Mutating a minibinder against the bacterial UPF0102 protein GH147_06045

The starting design is a 68-residue minibinder: ESRERYDLDSDLEAVAAYLILRRVMRGEIDHGEFEYFLEALIDADDDEALERVVRELAAAVRRRRRRR

It sits against this sequence from its target, GH147_06045: MSNKRINLGRKGEDISVKFLKKQGYKIMERNYRCSLGEIDIVAKDKNILCFVEVKTRKTKEYGLPEEAIDGHKQKKLAKVALVYLKEKKIYKQDLRFDVVSVYSNHIELIKDAFIVNTDYAY

Predicted starting complex, target first:
Amino acid sequence: MSNKRINLGRKGEDISVKFLKKQGYKIMERNYRCSLGEIDIVAKDKNILCFVEVKTRKTKEYGLPEEAIDGHKQKKLAKVALVYLKEKKIYKQDLRFDVVSVYSNHIELIKDAFIVNTDYAY
Amino acid sequence: ESRERYDLDSDLEAVAAYLILRRVMRGEIDHGEFEYFLEALIDADDDEALERVVRELAAAVRRRRRRR
Repeated sequence: MSNKRINLGRKGEDISVKFLKKQGYKIMERNYRCSLGEIDIVAKDKNILCFVEVKTRKTKEYGLPEEAIDGHKQKKLAKVALVYLKEKKIYKQDLRFDVVSVYSNHIELIKDAFIVNTDYAY
Repeated sequence: ESRERYDLDSDLEAVAAYLILRRVMRGEIDHGEFEYFLEALIDADDDEALERVVRELAAAVRRRRRRR
């Protein structure tokens, strides 16, 4: 395994952390893991607890925005977030899922990036 | 058929997870209810179990609202 590839992934996360701090986020944890999966960055944007996914890409194709994470990843992140809340005993807290896309010289922050159909009426 | 159930289970799991998240955010379930529903979600191994989680969660929220 090339040290360059490992360092690139670490650089993407490091860049994301620096960017989020500049945006006023407070970094709470990095690389939180549990049996159900992992969260790249847990941070607070004022009073909102944000679960942040970092996506490192080689290029941006023609200015297309980074819209969403696929359903499998969204489900995993939601479940890991629940475990995080239980473990930290966090209750009655505004939550959000954000994405930071890192490519070349660009960083994009997509706030509230997850779309889940909640029309189930139980 | 089982491949389609996996896809449906994934979607229903996402919905259940987000519904629990929403109730915790709003304070619409207490700590014991949150732990119960999270464990039920983790232990669910088919659509019927997931549907039960969603139904029971909705019922718990309705009971809490009636107490006000």

On the binder's first helix, Y18, I20 and L21 cover a nonpolar patch that includes target A78, L82 and F97, while E13 forms salt bridges with target K75 and K79. On the second helix, F34 and L38 rest against target L82 and its neighbours, and E39 pairs with target K86.

All structures and changes in binding described here are computed, not measured. Each variant mutates the working design, meaning the best binder so far, and is compared with it.

1. Would I20V, L38E and E39K together hurt how the binder sticks to the target? Prediction: Yes, badly. Binder I20 and L38 normally touch target L82, and E39 pairs with target K86. The variant has no reliable modelled placement, so its contacts are unknown. Putting a charge on a nonpolar patch and facing lysine with lysine are both plausible causes.

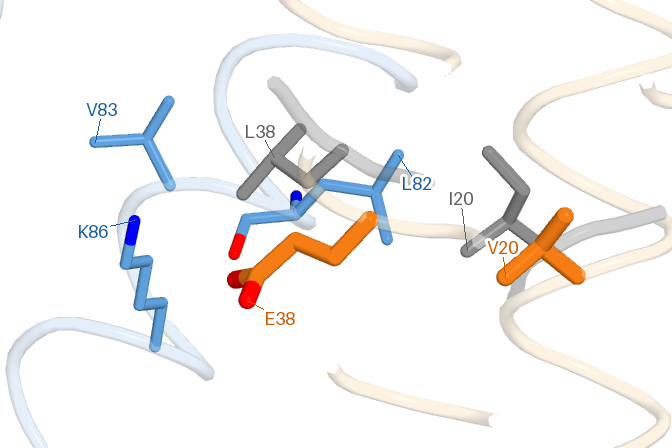
L38E and I20V near target L82, V83 and K86, with old side chains gray, new ones orange and target residues blue. Each close-up shows one of several predicted models, with close polar atoms joined by dashes; only those that persist from model to model count as bonds in the text.

2. Would V54F tighten or loosen the grip on the target? Prediction: Loosen it greatly. Binder V54, in the third helix, has no stable contact with the target at this stage, and the variant cannot be placed with confidence. Contacts do not explain the loss, though the larger ring may disrupt the binder's own fold.

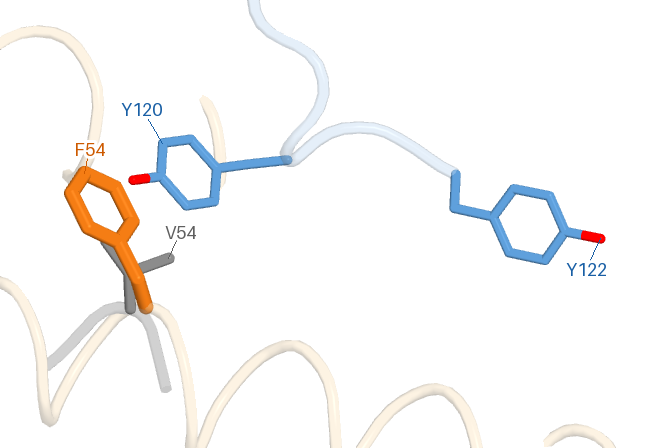
V54F with target Y120 and Y122.

3. Does A14Y reduce how well the binder holds on? Prediction: Yes, the hold is reduced. The first-helix alanine touches only target K75, whereas tyrosine also reaches Q74 and F114 and hydrogen-bonds to the I115 backbone. However, binder E13 loses its salt bridge to target K75, and binder Y18 leaves target A78. The added bulk seems to displace useful neighbours.

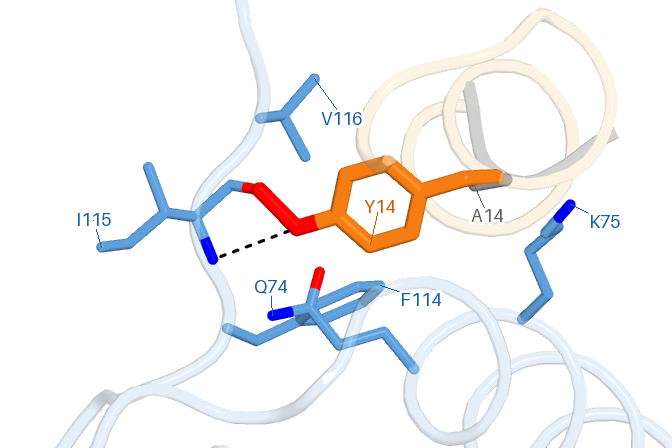
A14Y with target Q74, K75, F114 and I115.

4. Can E4F be regarded as beneficial for engaging the target? Prediction: Yes, it is beneficial. Glutamate in the binder's N-terminal strand has no lasting partner, but phenylalanine lies against target P65 and A113. Covering this nonpolar surface probably anchors the strand. E4F enters the working design.

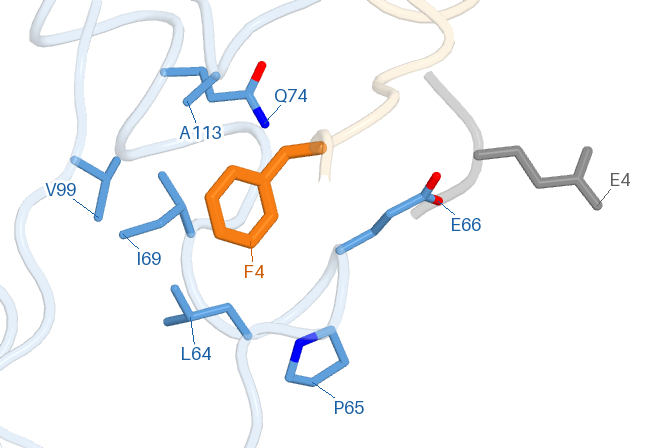
E4F with target P65, I69, V99 and A113, the old binder overlaid on the new pose.

5. Is L38V a gain, a loss or neutral for binding? Prediction: A gain. The smaller second-helix side chain gives up target V83 but keeps L82 and K86. The binder shifts, bringing its V24 against target K92 and into a backbone hydrogen bond with Q93, and its E39 against target K86. Less bulk may allow better seating. L38V is kept.

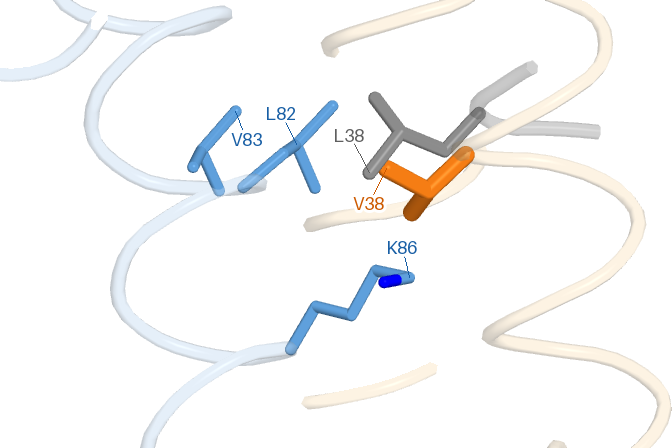
L38V with target L82, V83 and K86.

6. Before V24G, M25E and E39D go on an order sheet, do they hurt binding? Prediction: No, they help. At the end of the first helix, G24 sheds valine's packing against target Y91, K92 and L95, and its backbone bond moves from target Q93 to K92 as the binder resettles. E25 keeps methionine's contact with target L95 and adds a hydrogen bond to that backbone, despite the like charge of target D94 nearby. D39 preserves the salt bridge to target K86. All three carry forward, with no way to apportion credit.

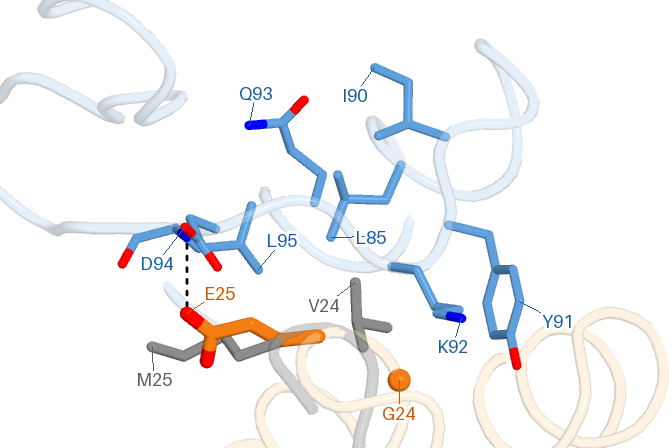
V24G and M25E with target Y91, K92, Q93, D94 and L95.

7. Would R64F hurt how the binder sticks? Prediction: No, likely no real effect. This third-helix arginine only grazes target Y91, and phenylalanine finds no consistent partner, so the position appears peripheral. The working design keeps R64.

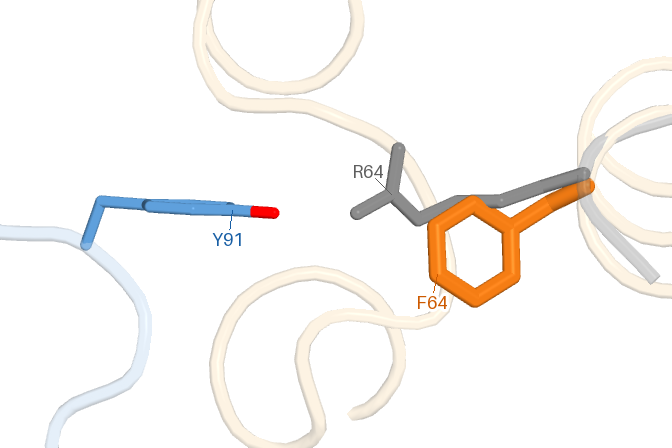
R64F with target Y91.

8. Would E25D tighten or loosen the grip? Prediction: Loosen it. Aspartate still touches target L95 but loses the hydrogen bond to its backbone and the contact with D94. Elsewhere, binder V15 separates from target Y120, and binder F34 from target Y91. Since the charge is unchanged, glutamate's extra reach is probably what matters.

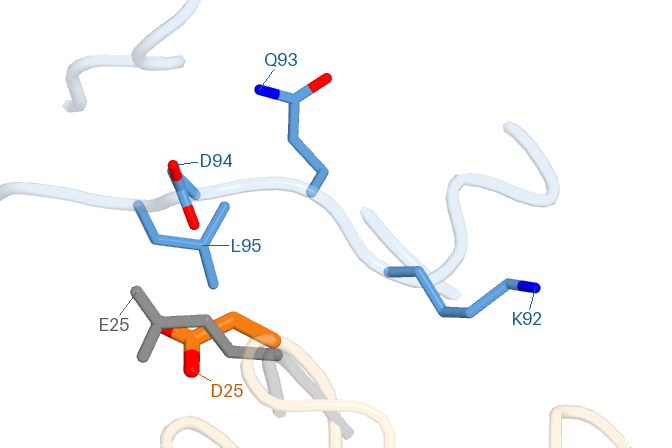
E25D with target K92, Q93, D94 and L95.

9. Do R3E, E25T and F34Y reduce the binder's hold? Prediction: Yes, sharply. Near the N-terminus, E3 loses arginine's contact with target I115. T25 bonds to the backbone of target Q93 instead of L95, and Y34 trades target L85 and Y91 for K86 and a hydrogen bond to the L82 backbone. The binder moves, breaking its E13 salt bridge to target K75. The new bonds apparently fail to compensate, though no single mutation can be blamed.

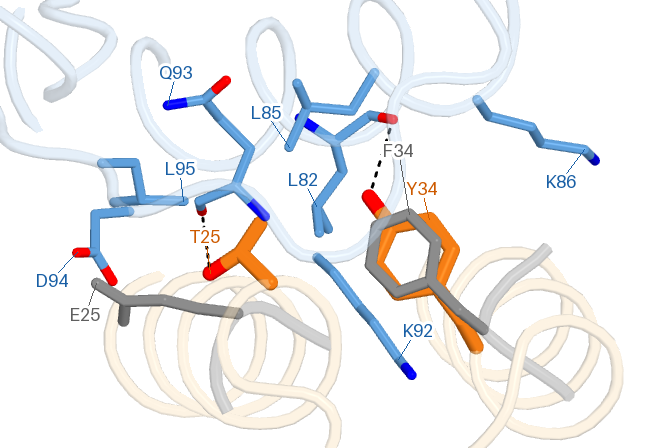
E25T and F34Y with target L82, L85, K86, Q93 and L95.

10. Can D39W be considered beneficial? Prediction: No, it is detrimental. The second-helix aspartate forms a salt bridge with target K86, while uncharged tryptophan makes no persistent contact. Binder H31 also loses target K89. This site seems to reward a complementary charge more than a large surface.

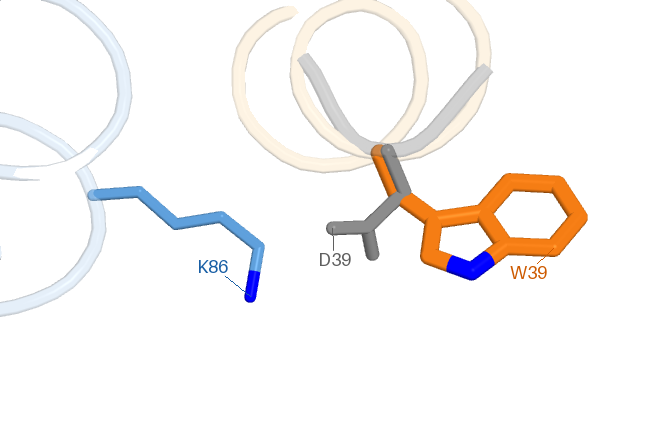
D39W with target K86.

11. Does H31P count as a gain, a loss or neutral? Prediction: A gain. Proline keeps histidine's contact with target Y91 but not K89, and binder I29 loses its hydrogen bond to target Y91. Farther away, binder R3 and Y6 gain hydrogen bonds to the target backbone at D112 and G71, respectively. Proline often suits the start of a helix and may steady the second helix here. H31P joins the working design.

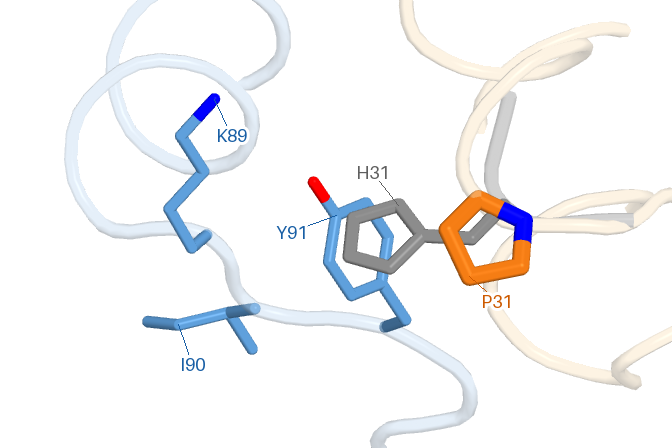
H31P with target K89, I90 and Y91.

12. Before L12Q, Y18H and P31E are ordered, do they hurt binding? Prediction: Yes, binding suffers. In the first helix, H18 retains target V116 but loses tyrosine's contacts with Q74, A78 and Y122, and Q12 loses a faint touch on target Y120. E31 still meets target Y91. The smaller ring at 18 is a likely contributor, but removing the proline may also cost something.

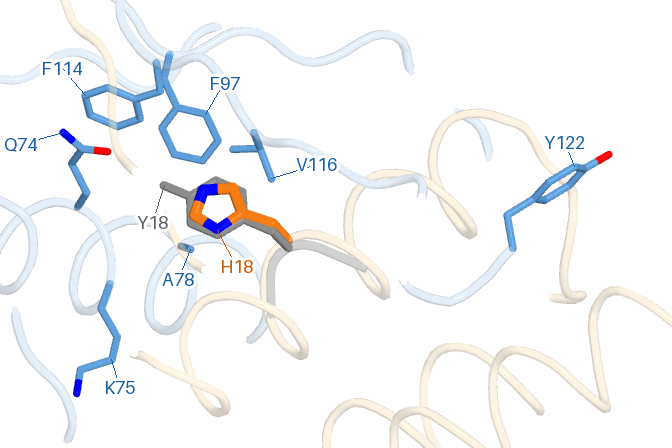
Y18H with target Q74, A78, V116 and Y122.

13. Would R5V, Y6H and Y18L hurt how the binder sticks? Prediction: Yes, they are expected to hurt. Both strand positions disengage: 5 leaves target I115, and 6 loses target G71, Q74 and K75 along with its backbone bonds to I115 and N117. In the shifted binder, L18 touches only target F114 and V116. Either tyrosine may be hard to replace, but their effects are not separated.

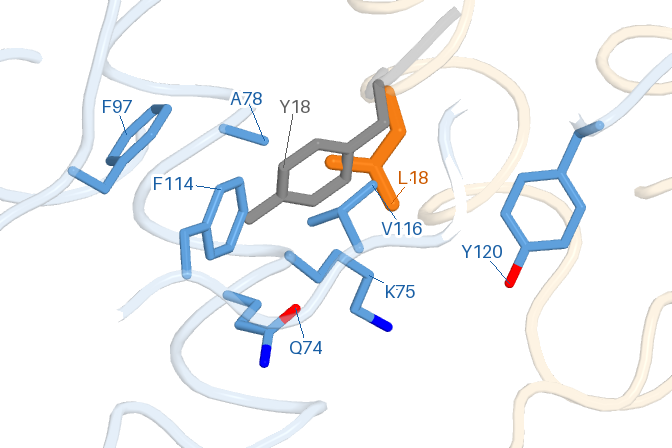
Y18L with target Q74, A78, F114 and V116.

14. Would D9E, A17L and E35V tighten or loosen the grip? Prediction: Loosen it greatly. Loop residue 9 loses its hydrogen bonds to target T118 and D119. On the second helix, V35 keeps target K86 but lacks glutamate's salt bridge to K89 and hydrogen bond to Y91. On the first, L17 presses against target K75, A78 and K79, where alanine hardly reaches the surface, and the binder shifts. Lost polar contacts and crowding could both contribute.

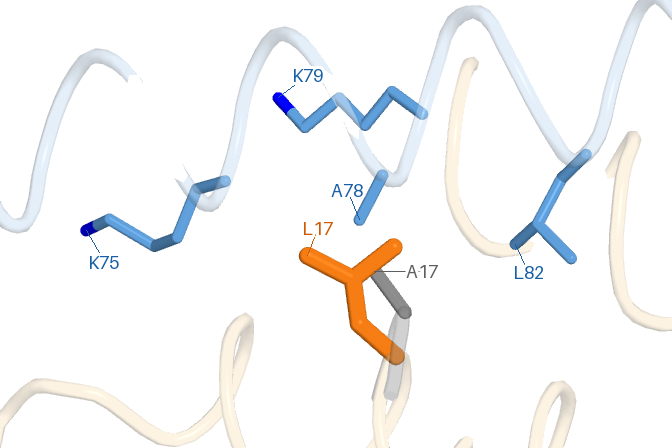
A17L with target K75, A78, K79 and L82.

15. Does A17T reduce the binder's hold? Prediction: No, the hold is about the same. Threonine turns alanine's glancing contacts with target A78, K79 and L82 into fuller ones, while binder Y18 stops packing against target Q74. These changes may cancel. The working design keeps A17.

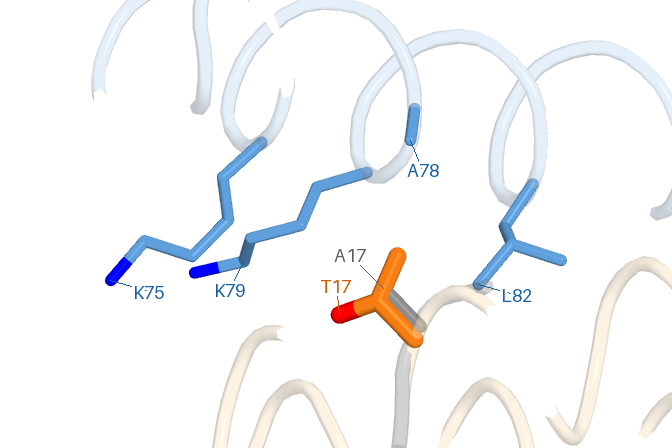
A17T with target A78, K79 and L82.

16. Can S2V, G27V and L41F be regarded as beneficial? Prediction: No, they are strongly detrimental. The two loop positions lose marginal contacts, 2 with target E108 and I110, and 27 with target K92. Second-helix F41 meets target K79 and L82 more fully than leucine, but the binder moves and its R3 loses target D112 and A113. The ring may act as a wedge, or valine may strain a turn that needs glycine.

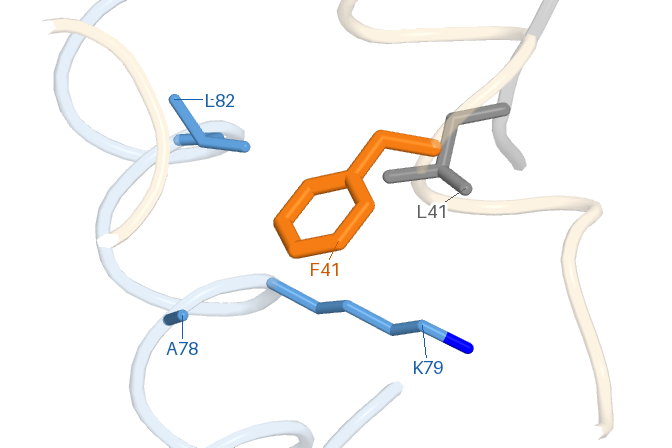
L41F with target A78, K79 and L82.

17. Is E13G a gain, a loss or neutral? Prediction: A large loss. Glycine removes the salt bridges to target K75 and K79, leaving only a brush with K79. Binder R3, F4 and Y6 also lose contacts, and a new hydrogen bond from binder S10 to target K75 seems a poor substitute. Charge pairing probably matters here, and glycine may also destabilize the first helix.

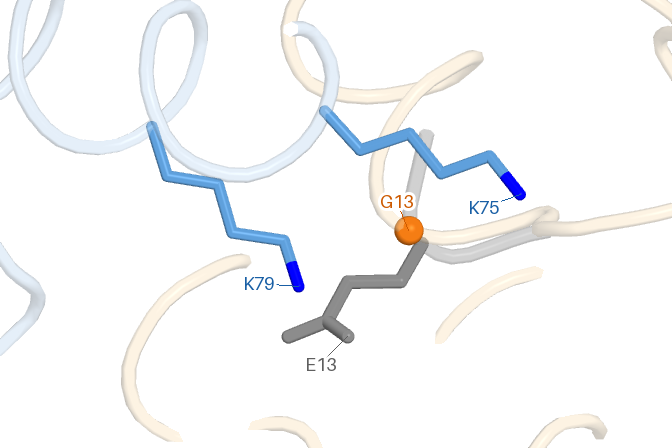
E13G with target K75 and K79.

18. Before E1I, L19V and F34W go on an order sheet, do they hurt binding? Prediction: Yes, binding suffers. I1 loses slight contacts with target L64 and P65, and the shorter first-helix V19 no longer reaches target Y120 and Y122. W34 keeps target L85 and Y91 but exchanges L82 for K86. Binder R3 again leaves target D112. Poorer nonpolar packing at 19 or 34 is a plausible cause.

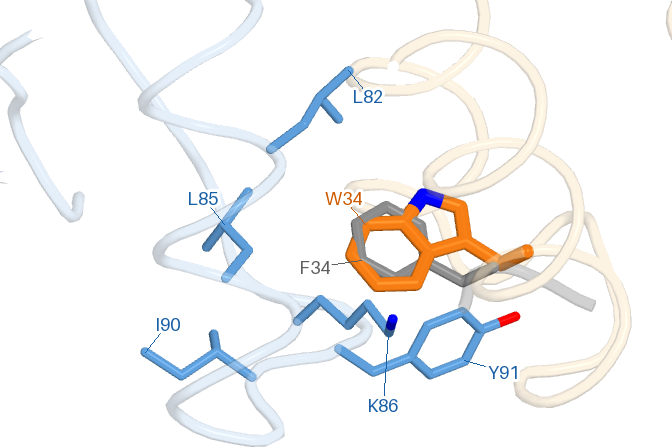
F34W with target L82, L85, K86 and Y91.

The best design overall carries E4F, V24G, M25E, H31P, L38V and E39D. It has a confidently modelled interface and is predicted to bind far better than the start.

Its sequence is: ESRFRYDLDSDLEAVAAYLILRRGERGEIDPGEFEYFVDALIDADDDEALERVVRELAAAVRRRRRRR

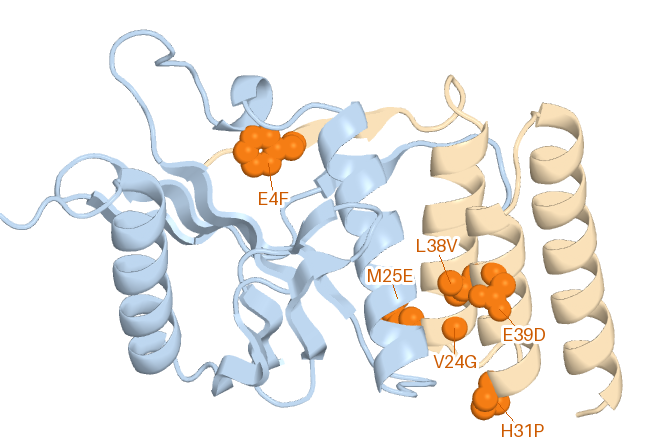
The final complex, with the target pale blue, the binder pale orange and side chains that differ from the start as orange spheres.

The predictions favor a binder that combines a paired strand with two well-fitted helices. In the strand, aromatic F4 covers target I69, V99, A113 and F114, and Y6 rests against target Q74 and K75, while the backbone bonds to target A113, I115 and N117. On the helices, Y18, L19, L21, F34 and a compact V38 cover the surface around target A78, L82, L85 and Y122, although the variants at 6, 18, 19 and 34 all include other mutations and 21 is untested.

Around that core, the predictions favor acidic binder residues facing target lysines: E13 at K75 and K79, D39 at K86 and, less certainly, E35 at K89. They also favor proline at binder position 31 and a glutamate at 25, long enough to reach the target's L95 backbone. They disfavor removing the acids at 13 or 39, shortening 25, and placing large rings at 14 or 54. Extra contacts at one residue are not expected to help if they unseat the rest of the interface.